The starting design is an antibody Fv that sits across the loops and short strands of a bacterial protein, cysteine-rich CWC.

Target: MIELKSTLTCPECGHKVTNTMPTDACQYFFDCPGCGALLKPLPGDCCVYCSYGTVPCPPVQEDAGCCNTKET

Starting design: VH: EVKLVESGGDLVKPGGSLKLSCAASGFTFRFSIMSWVRQTPDKRLEWVATIMDYSNNTYYPDSVKGRFTISRDNAKNTLYLQMSSLKSEDTAMYYCARADVETGGILDYWGQGTTVTVSS VL: DIELTQSPSSLTVTAGEKVTMSCKSSQSLYDKLDNKNYLTWYQQKPGQPPKLLIYWASTRHSGVPDRFTGSGSGRDFTLTISSVQAEDLAVYYCQNFDIRSPTFGAGTKLELK

Predicted complex (target, then binder):
């Protein structure tokens, strides 16, 4: 079962937001509504939910690895 | 192979409108962040617009904010730039470019461009 | 907005010579989170679109010859071509790659004698 909700904690201001994650994508950038900072993953992570969320993005939960824009 | 093909460039009068298209293939378009960048006759490069991959978030410099709208149709793998209230300083070659998220937004592939001329 | 100042505006050299050009930023491009400088170099040959050359200040894009070296950090960056070839005739642009507000330098034109 894939968890679709994840709570992001902004590393800059501590603002928390719970979002429904896309099921077949990895979100790389996130505009923090609390402070306006543009979040990106920590080194080694491929999405903001993997870095700052309570639950990683759906593709990572499925052990499918990170999404990318490269050739399919 | 990645392919970006711009179209819709034309000669328009000041105050006019124009819609540019960029047909994309060879990559997963819906996962990509896309940008428009223009090159003016003096060869300066100027960023024009960015649209995020799965949100409606769009970003513009002050020089075009309120006049230009970037949009996408993921079902057609097509990026758009709607331009209105055109000025002579909007004369440029307009490039469609893909932003590589793994490097933090580098424009790693550019199309060949389409020319917009704004002249009375 | 971040301003990028490139110098010189043009260079004329003989094939085989070493070329150095500068890009200076009004603000630091160093990101403490990932320890990277977010500065990109593009090459634009006549009649072609810009082509990615170097990213993260010093990482060569795939297929770029090792005669191209990017260096610098913070606000001061340098592109060096160790032995200029005829095919290197181009304008070289630096860019910060803040995805929400990228800016470009005015370019350095490389010409061969």

Every structure and outcome here is a prediction, with no binding experiment behind it. Binder residues carry H: or L: for the heavy or light chain, target residues have no prefix, and numbering is sequential along each chain.

At the centre, H:Ile33, H:Met52 and L:Ile99 surround Phe29, while H:Tyr54 rests against Gln27. Salt bridges ring this patch: H:Arg30 pairs with Asp24, L:Arg100 with Asp31, L:Asp31 and L:Asp34 with Lys40, and H:Asp100 and H:Asp108 with Lys70. Each mutant is made from the best design so far, called the parent.

## Mutant 1

H:Thr28Leu, H:Phe31His, H:Met52Gln and H:Asp53Pro come together. H:Thr28 skims the target's tail, H:Phe31 lies against Asp24, Ala25, Cys67 and Asn68, H:Met52 meets Phe29, and H:Asp53 grazes Cys26.

Predicted affinity rises, and all four are kept. H:Leu28 packs against Thr69 and Glu71 and makes a backbone hydrogen bond with Thr69. H:His31 touches Asp24, Ala25 and Thr69, H:Gln52 stays on Phe29, and H:Pro53 has no lasting contact. A closer grip on the tail may help, though no mutation can be credited alone.

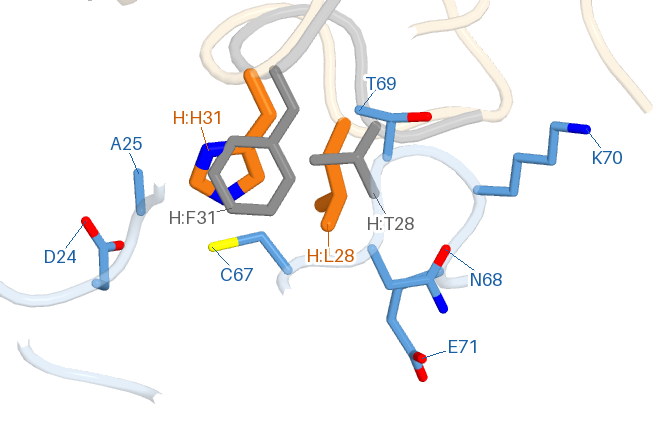
H:Phe31His and H:Thr28Leu near Asp24, Ala25, Thr69 and Glu71, with old side chains gray, new ones orange and target residues blue. Only one of the repeated predictions is pictured each time, with dashes for its possible hydrogen bonds; the discussion ignores those that don't recur across predictions.

## Mutant 2

This mutant combines H:Leu28Thr, H:Tyr54His, H:Tyr59Phe and L:Ile99Tyr. In the parent, H:Leu28 holds the tail, H:Tyr54 covers Pro22, Ala25 and Cys26, H:Tyr59 hydrogen-bonds to Asp31, and L:Ile99 touches Phe29 and Leu38.

It scores far below the parent and cannot be placed reliably. Losing the hydroxyl that serves Asp31 is one possible cost.

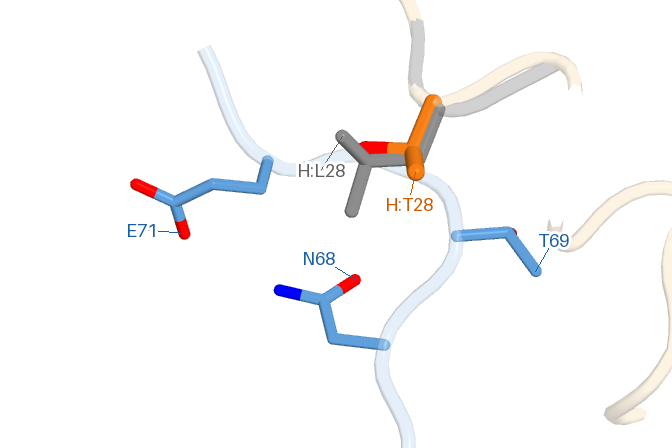
H:Leu28Thr laid onto the parent's pose, beside Asn68, Thr69 and Glu71.

## Mutant 3

H:Tyr54Met replaces the ring over Ala25. H:Asp100Thr, H:Glu102Ser and L:Asp31Phe replace acids that respectively pair with Lys70, brush it and pair with Lys40.

Predicted affinity falls sharply, and no convincing complex emerges. Stripping negative charge from around both lysines probably contributes.

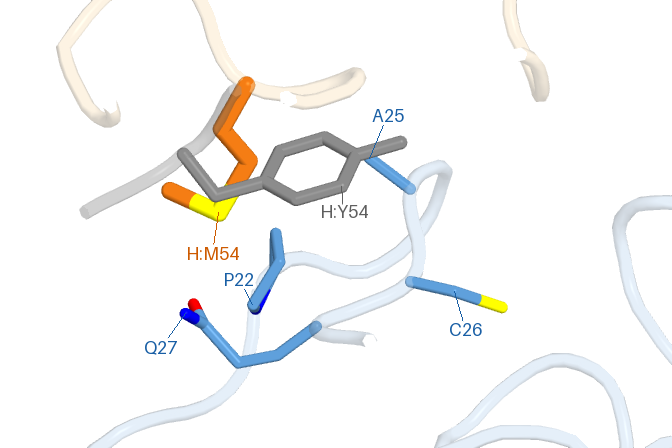
H:Tyr54Met beside Pro22, Ala25, Cys26 and Gln27.

## Mutant 4

H:Leu28Tyr, H:Tyr59Lys, H:Glu102Gln and L:Asp31Trp alter residues facing the tail, Asp31, Lys70 and Lys40, respectively.

The result scores far below the parent. H:Tyr28 hydrogen-bonds to Glu71 and H:Lys59 pairs with Asp31, but L:Trp31 merely leans on Lys40, and L:Asp34 also loses its salt bridge. Leaving Lys40 without either acid may outweigh the gains.

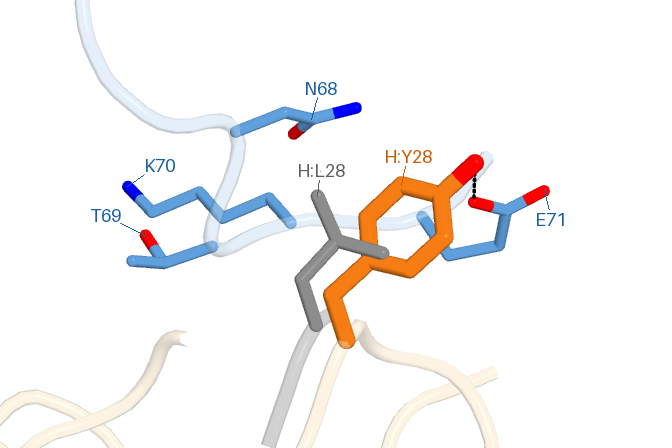
H:Leu28Tyr near Asn68, Thr69 and Glu71, with the parent laid onto the new pose.

## Mutant 5

H:Gly26His and H:Ile106Val change residues in CDR-H1 and CDR-H3 that make no persistent contact with the target.

The mutant scores above the parent and replaces it. H:His26 only grazes Thr72 and H:Val106 stays clear, so the contacts do not explain the gain.

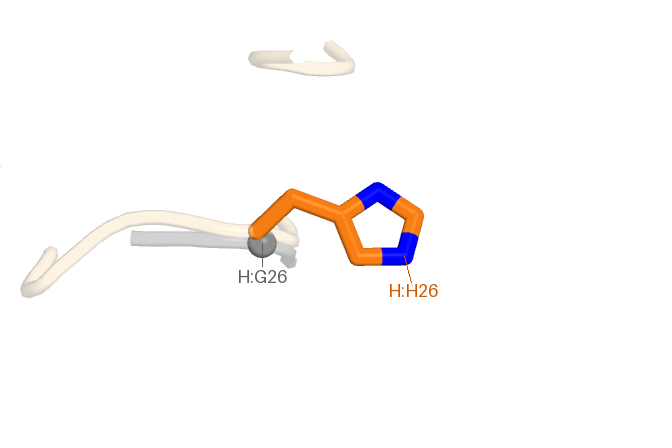
H:Gly26His, with no target residue near enough to draw.

## Mutant 6

H:Ser55Thr adds a methyl group to a CDR-H2 residue that brushes Gln27.

Predicted affinity rises, and the mutation is carried forward. The threonine's own contact remains faint, but H:Gln52 gains a hydrogen bond to Gln27. The branched side chain may steady the loop and so position its neighbour.

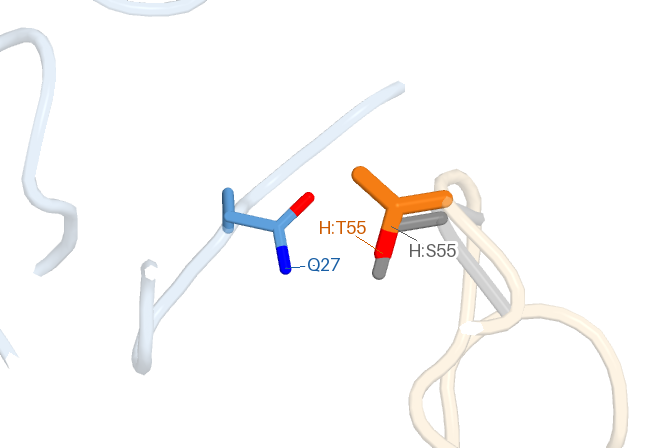
H:Ser55Thr beside Gln27.

## Mutant 7

The mutations are H:Leu28Thr, H:Tyr54Phe, H:Asn56Val and L:Phe97Tyr. H:Leu28 lies along the tail, and H:Tyr54 now covers Ala25 through Gln27, hydrogen-bonding to the Cys26 backbone. H:Asn56 has no regular partner, and L:Phe97 touches Phe29.

Predicted affinity falls steeply. H:Thr28 bonds to Glu71 and H:Phe54 still packs, but the Cys26 bond disappears, and both L:Tyr97 and H:Gln52 leave Phe29. These central losses plausibly add up.

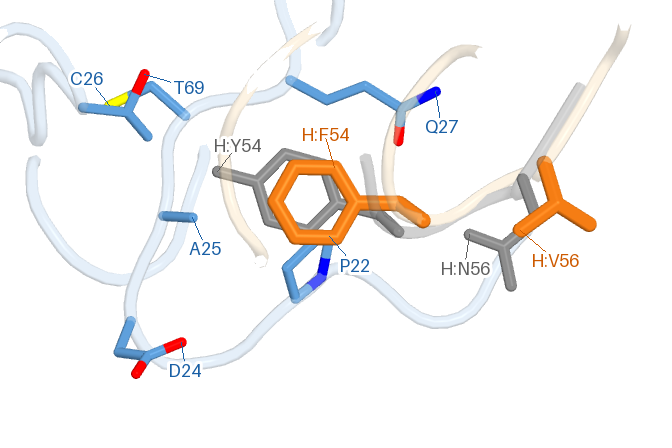
H:Tyr54Phe and H:Asn56Val, with Pro22, Ala25, Cys26 and Gln27.

## Mutant 8

L:Leu33Phe enlarges a residue resting on Lys40 and Pro43. L:Arg100Asn shortens one that pairs with Asp31, bonds to the Gly36 backbone and lies against Leu38.

The pair scores far below the parent, with no dependable binding geometry. Asparagine probably lacks the reach and charge to do arginine's jobs.

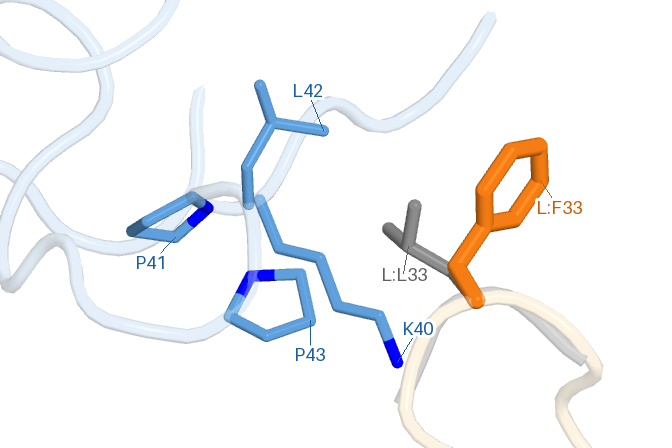
L:Leu33Phe laid onto the parent's pose, beside Lys40 through Pro43.

## Mutant 9

H:Ser32Thr and H:Ile33Trp enlarge adjacent CDR-H1 residues, the first grazing Thr69 and the second touching Phe29.

Predicted affinity falls a long way, and the binder's position becomes uncertain. Tryptophan may be too bulky for the space beside Phe29.

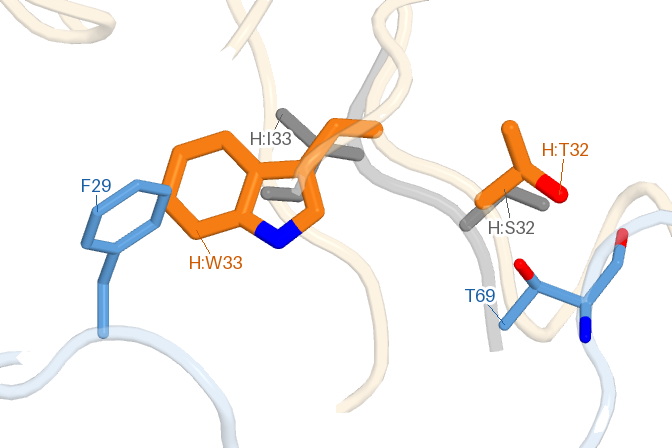
H:Ile33Trp and H:Ser32Thr with Phe29 and Thr69.

## Mutant 10

H:Leu28Ile and H:Tyr54Asn alter contacts with the tail and Ala25 through Gln27, while L:Asp31Leu and L:Leu33Asn alter partners of Lys40.

This combination scores far below the parent. H:Ile28 still holds Thr69, but H:Asn54 hardly reaches Gln27 and both light-chain residues disengage. Loosening two separate patches is the likely cost.

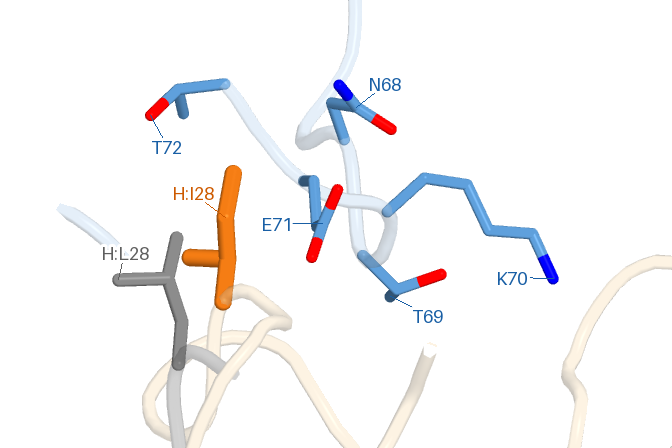
H:Leu28Ile beside Asn68 through Thr72.

## Mutant 11

H:Gln52Phe replaces a residue hydrogen-bonded to Gln27 and the Phe29 backbone, and H:Tyr54Met replaces the one bonded to Cys26.

A large fall in predicted affinity follows, leaving no trustworthy pose. These nonpolar side chains presumably cannot sustain the polar network.

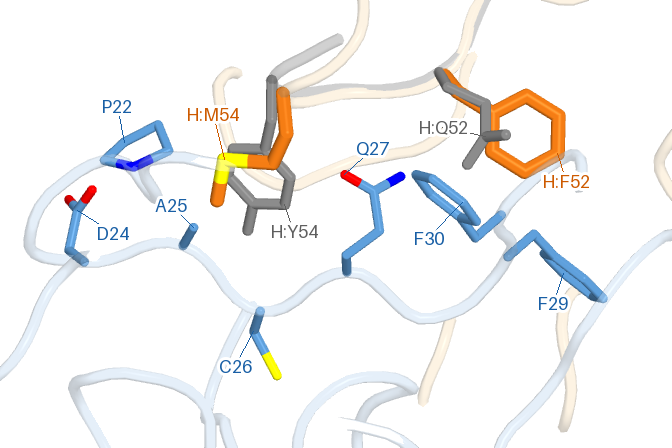
H:Tyr54Met and H:Gln52Phe laid onto the parent's pose, near Cys26, Gln27 and Phe29.

## Mutant 12

H:Phe27Asn and H:Ser32Gly change residues skimming Lys70 and Thr69. H:Tyr54Phe and L:Leu33Tyr change partners of Cys26 and Lys40.

The mutant scores far below the parent and finds no clear placement. The missing H:Tyr54 hydroxyl or a floppier CDR-H1 could be responsible.

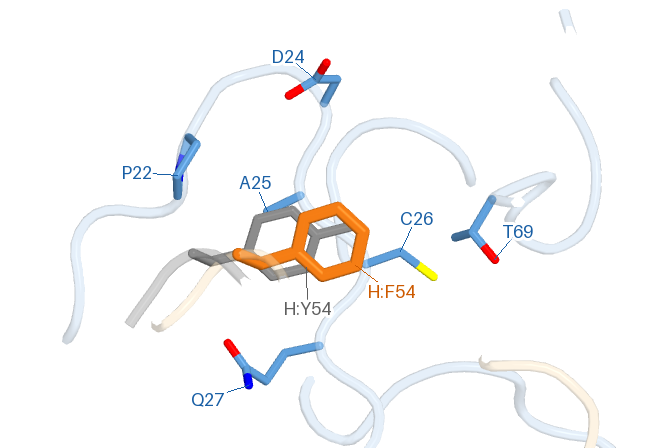
H:Tyr54Phe laid onto the parent's pose, near Ala25, Cys26 and Gln27.

## Mutant 13

H:Gln52Met restores the starting residue beside Gln27 and Phe29, and H:Tyr54Gly removes the side chain covering Ala25 through Gln27.

Predicted affinity falls heavily. H:Met52 touches Phe29 without glutamine's hydrogen bonds, and H:Gly54 loses hold of the target. CDR-H2 seems to need both its packing and its polar contacts.

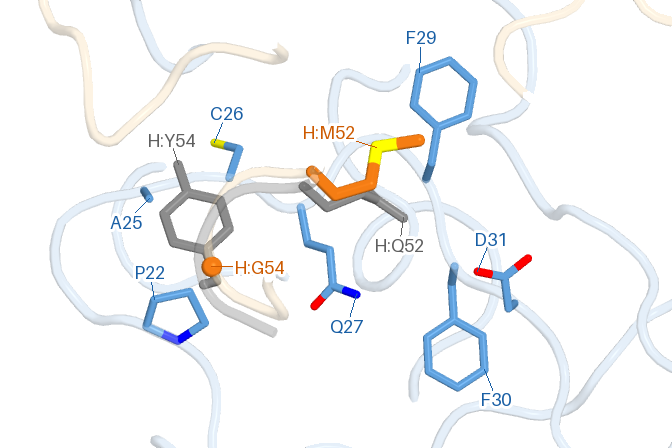
H:Tyr54Gly and H:Gln52Met near Ala25, Cys26, Gln27 and Phe29.

## Mutant 14

H:Val101Phe enlarges the residue against Tyr28, and L:Asp34Leu removes an acid paired with Lys40.

This mutant scores below the parent. H:Phe101 keeps Tyr28 and adds Cys26 and Thr69, but L:Leu34 only brushes Pro43, and the parent's salt bridge from H:Glu102 to Lys70 also goes. Extra packing apparently does not repay the lost charge pairs.

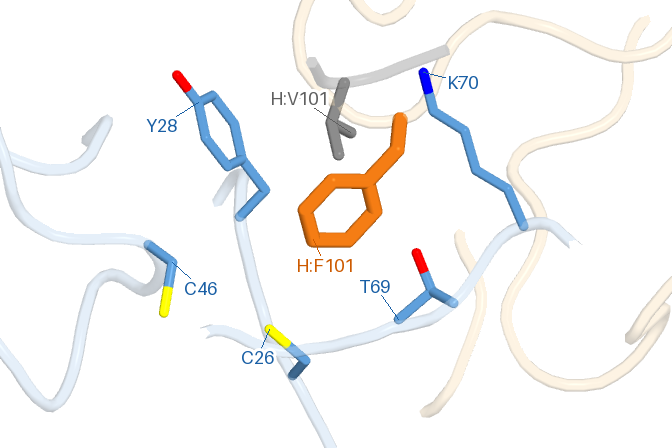
H:Val101Phe among Cys26, Tyr28, Thr69 and Lys70.

## Mutant 15

H:Tyr54Lys alone puts a flexible, charged chain in place of the ring on Ala25 through Gln27.

Predicted affinity falls sharply. Lysine just grazes Pro22, while H:Gln52 and H:Asn57 lose their hydrogen bonds to Gln27 and Asp31. This isolates H:54 as important. Together with the other substitutions there, it suggests that both ring and hydroxyl help seat the loop.

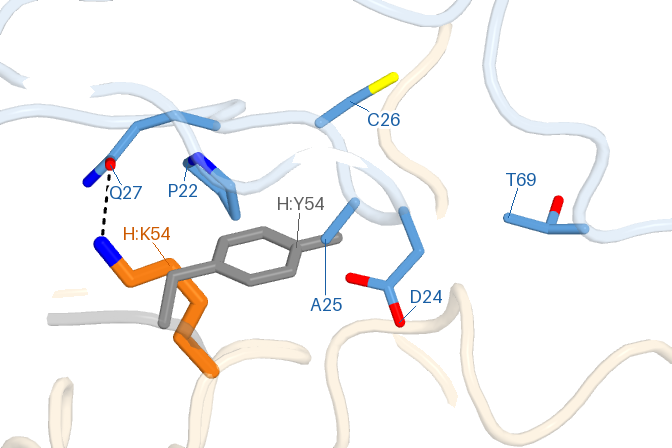
H:Tyr54Lys near Pro22, Ala25, Cys26 and Gln27.

## Mutant 16

H:Tyr59Gly and L:Arg100Leu change residues that converge on Asp31, through a hydrogen bond and a salt bridge.

The mutant scores far below the parent, and its pose is unresolved. Neither new side chain can satisfy a carboxylate, which probably matters here.

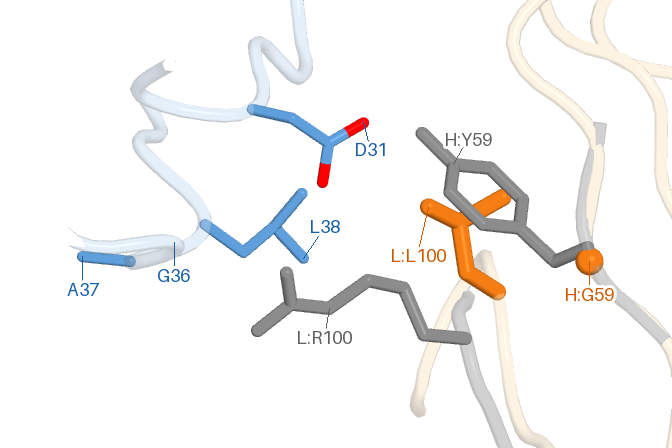
L:Arg100Leu and H:Tyr59Gly laid onto the parent's pose, near Asp31, Gly36 and Leu38.

## Mutant 17

H:Pro53His replaces a residue brushing Gln27, and H:Asp100Gly removes an acid paired with Lys70.

Predicted affinity falls far. H:His53 packs against Gln27 and Tyr28 and bonds to the Tyr28 backbone, but H:Gly100 lets go of Lys70. The lost salt bridge, or proline's lost rigidity, may dominate.

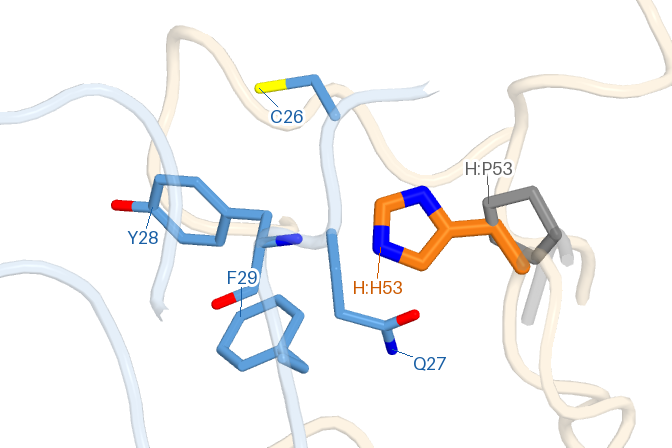
H:Pro53His beside Cys26 through Phe29.

## Mutant 18

H:Arg98Asn removes a positive charge lying against the similarly charged Lys70. H:Gly104Glu adds an acid where glycine skims Phe29.

Together they score far below the parent. H:Asn98 disengages, while H:Glu104 pairs with Lys40, bonds to Tyr28 and touches Phe29. H:Gln52, however, loses both Gln27 and Phe29, suggesting that the new contacts come at the expense of the central fit.

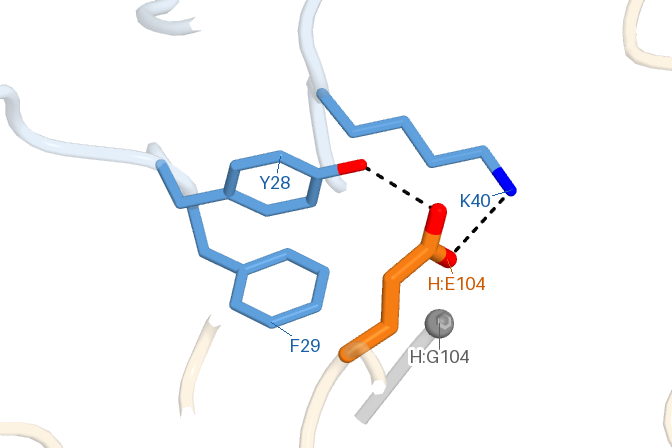
H:Gly104Glu with Tyr28, Phe29 and Lys40.

## The final design and what the target wants

Mutant 6 is the best overall, carrying H:Gly26His, H:Thr28Leu, H:Phe31His, H:Met52Gln, H:Asp53Pro, H:Ser55Thr and H:Ile106Val. It scores far above the starting design, although its interface is predicted with only moderate confidence.

Final design: VH: EVKLVESGGDLVKPGGSLKLSCAASHFLFRHSIMSWVRQTPDKRLEWVATIQPYTNNTYYPDSVKGRFTISRDNAKNTLYLQMSSLKSEDTAMYYCARADVETGGVLDYWGQGTTVTVSS VL: DIELTQSPSSLTVTAGEKVTMSCKSSQSLYDKLDNKNYLTWYQQKPGQPPKLLIYWASTRHSGVPDRFTGSGSGRDFTLTISSVQAEDLAVYYCQNFDIRSPTFGAGTKLELK

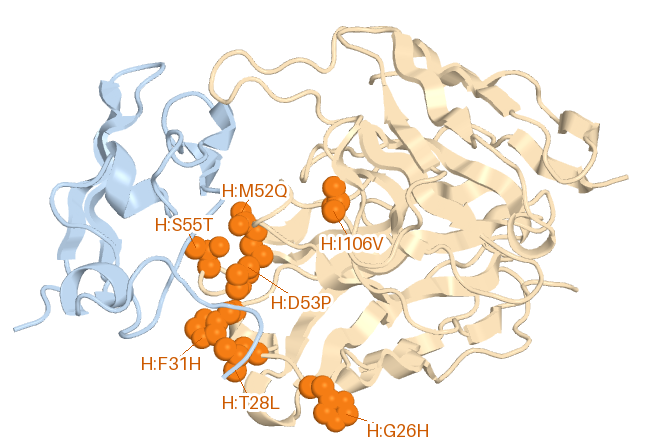
The final complex, with the target pale blue, the binder pale orange and side chains changed from the start as orange spheres.

The predictions favor tyrosine at H:54 against Ala25 through Gln27, with threonine beside it at H:55. Only these positions are tested singly, so the remaining preferences are inferred from combinations.

Phe29 appears to suit snug hydrophobic neighbours at H:33, L:97 and L:99, plus a hydrogen-bonding glutamine at H:52. Leucine at H:28 fits the tail. The target's charges call for complementary partners: H:Tyr59 and L:Arg100 for Asp31, acids at L:31 and L:34 for Lys40, and acids at H:100 and H:102 for Lys70.

The predictions argue against replacing H:Tyr54, crowding Phe29, trading salt bridges for hydrophobic bulk, or adding contacts at the cost of the CDR-H2 hydrogen bonds.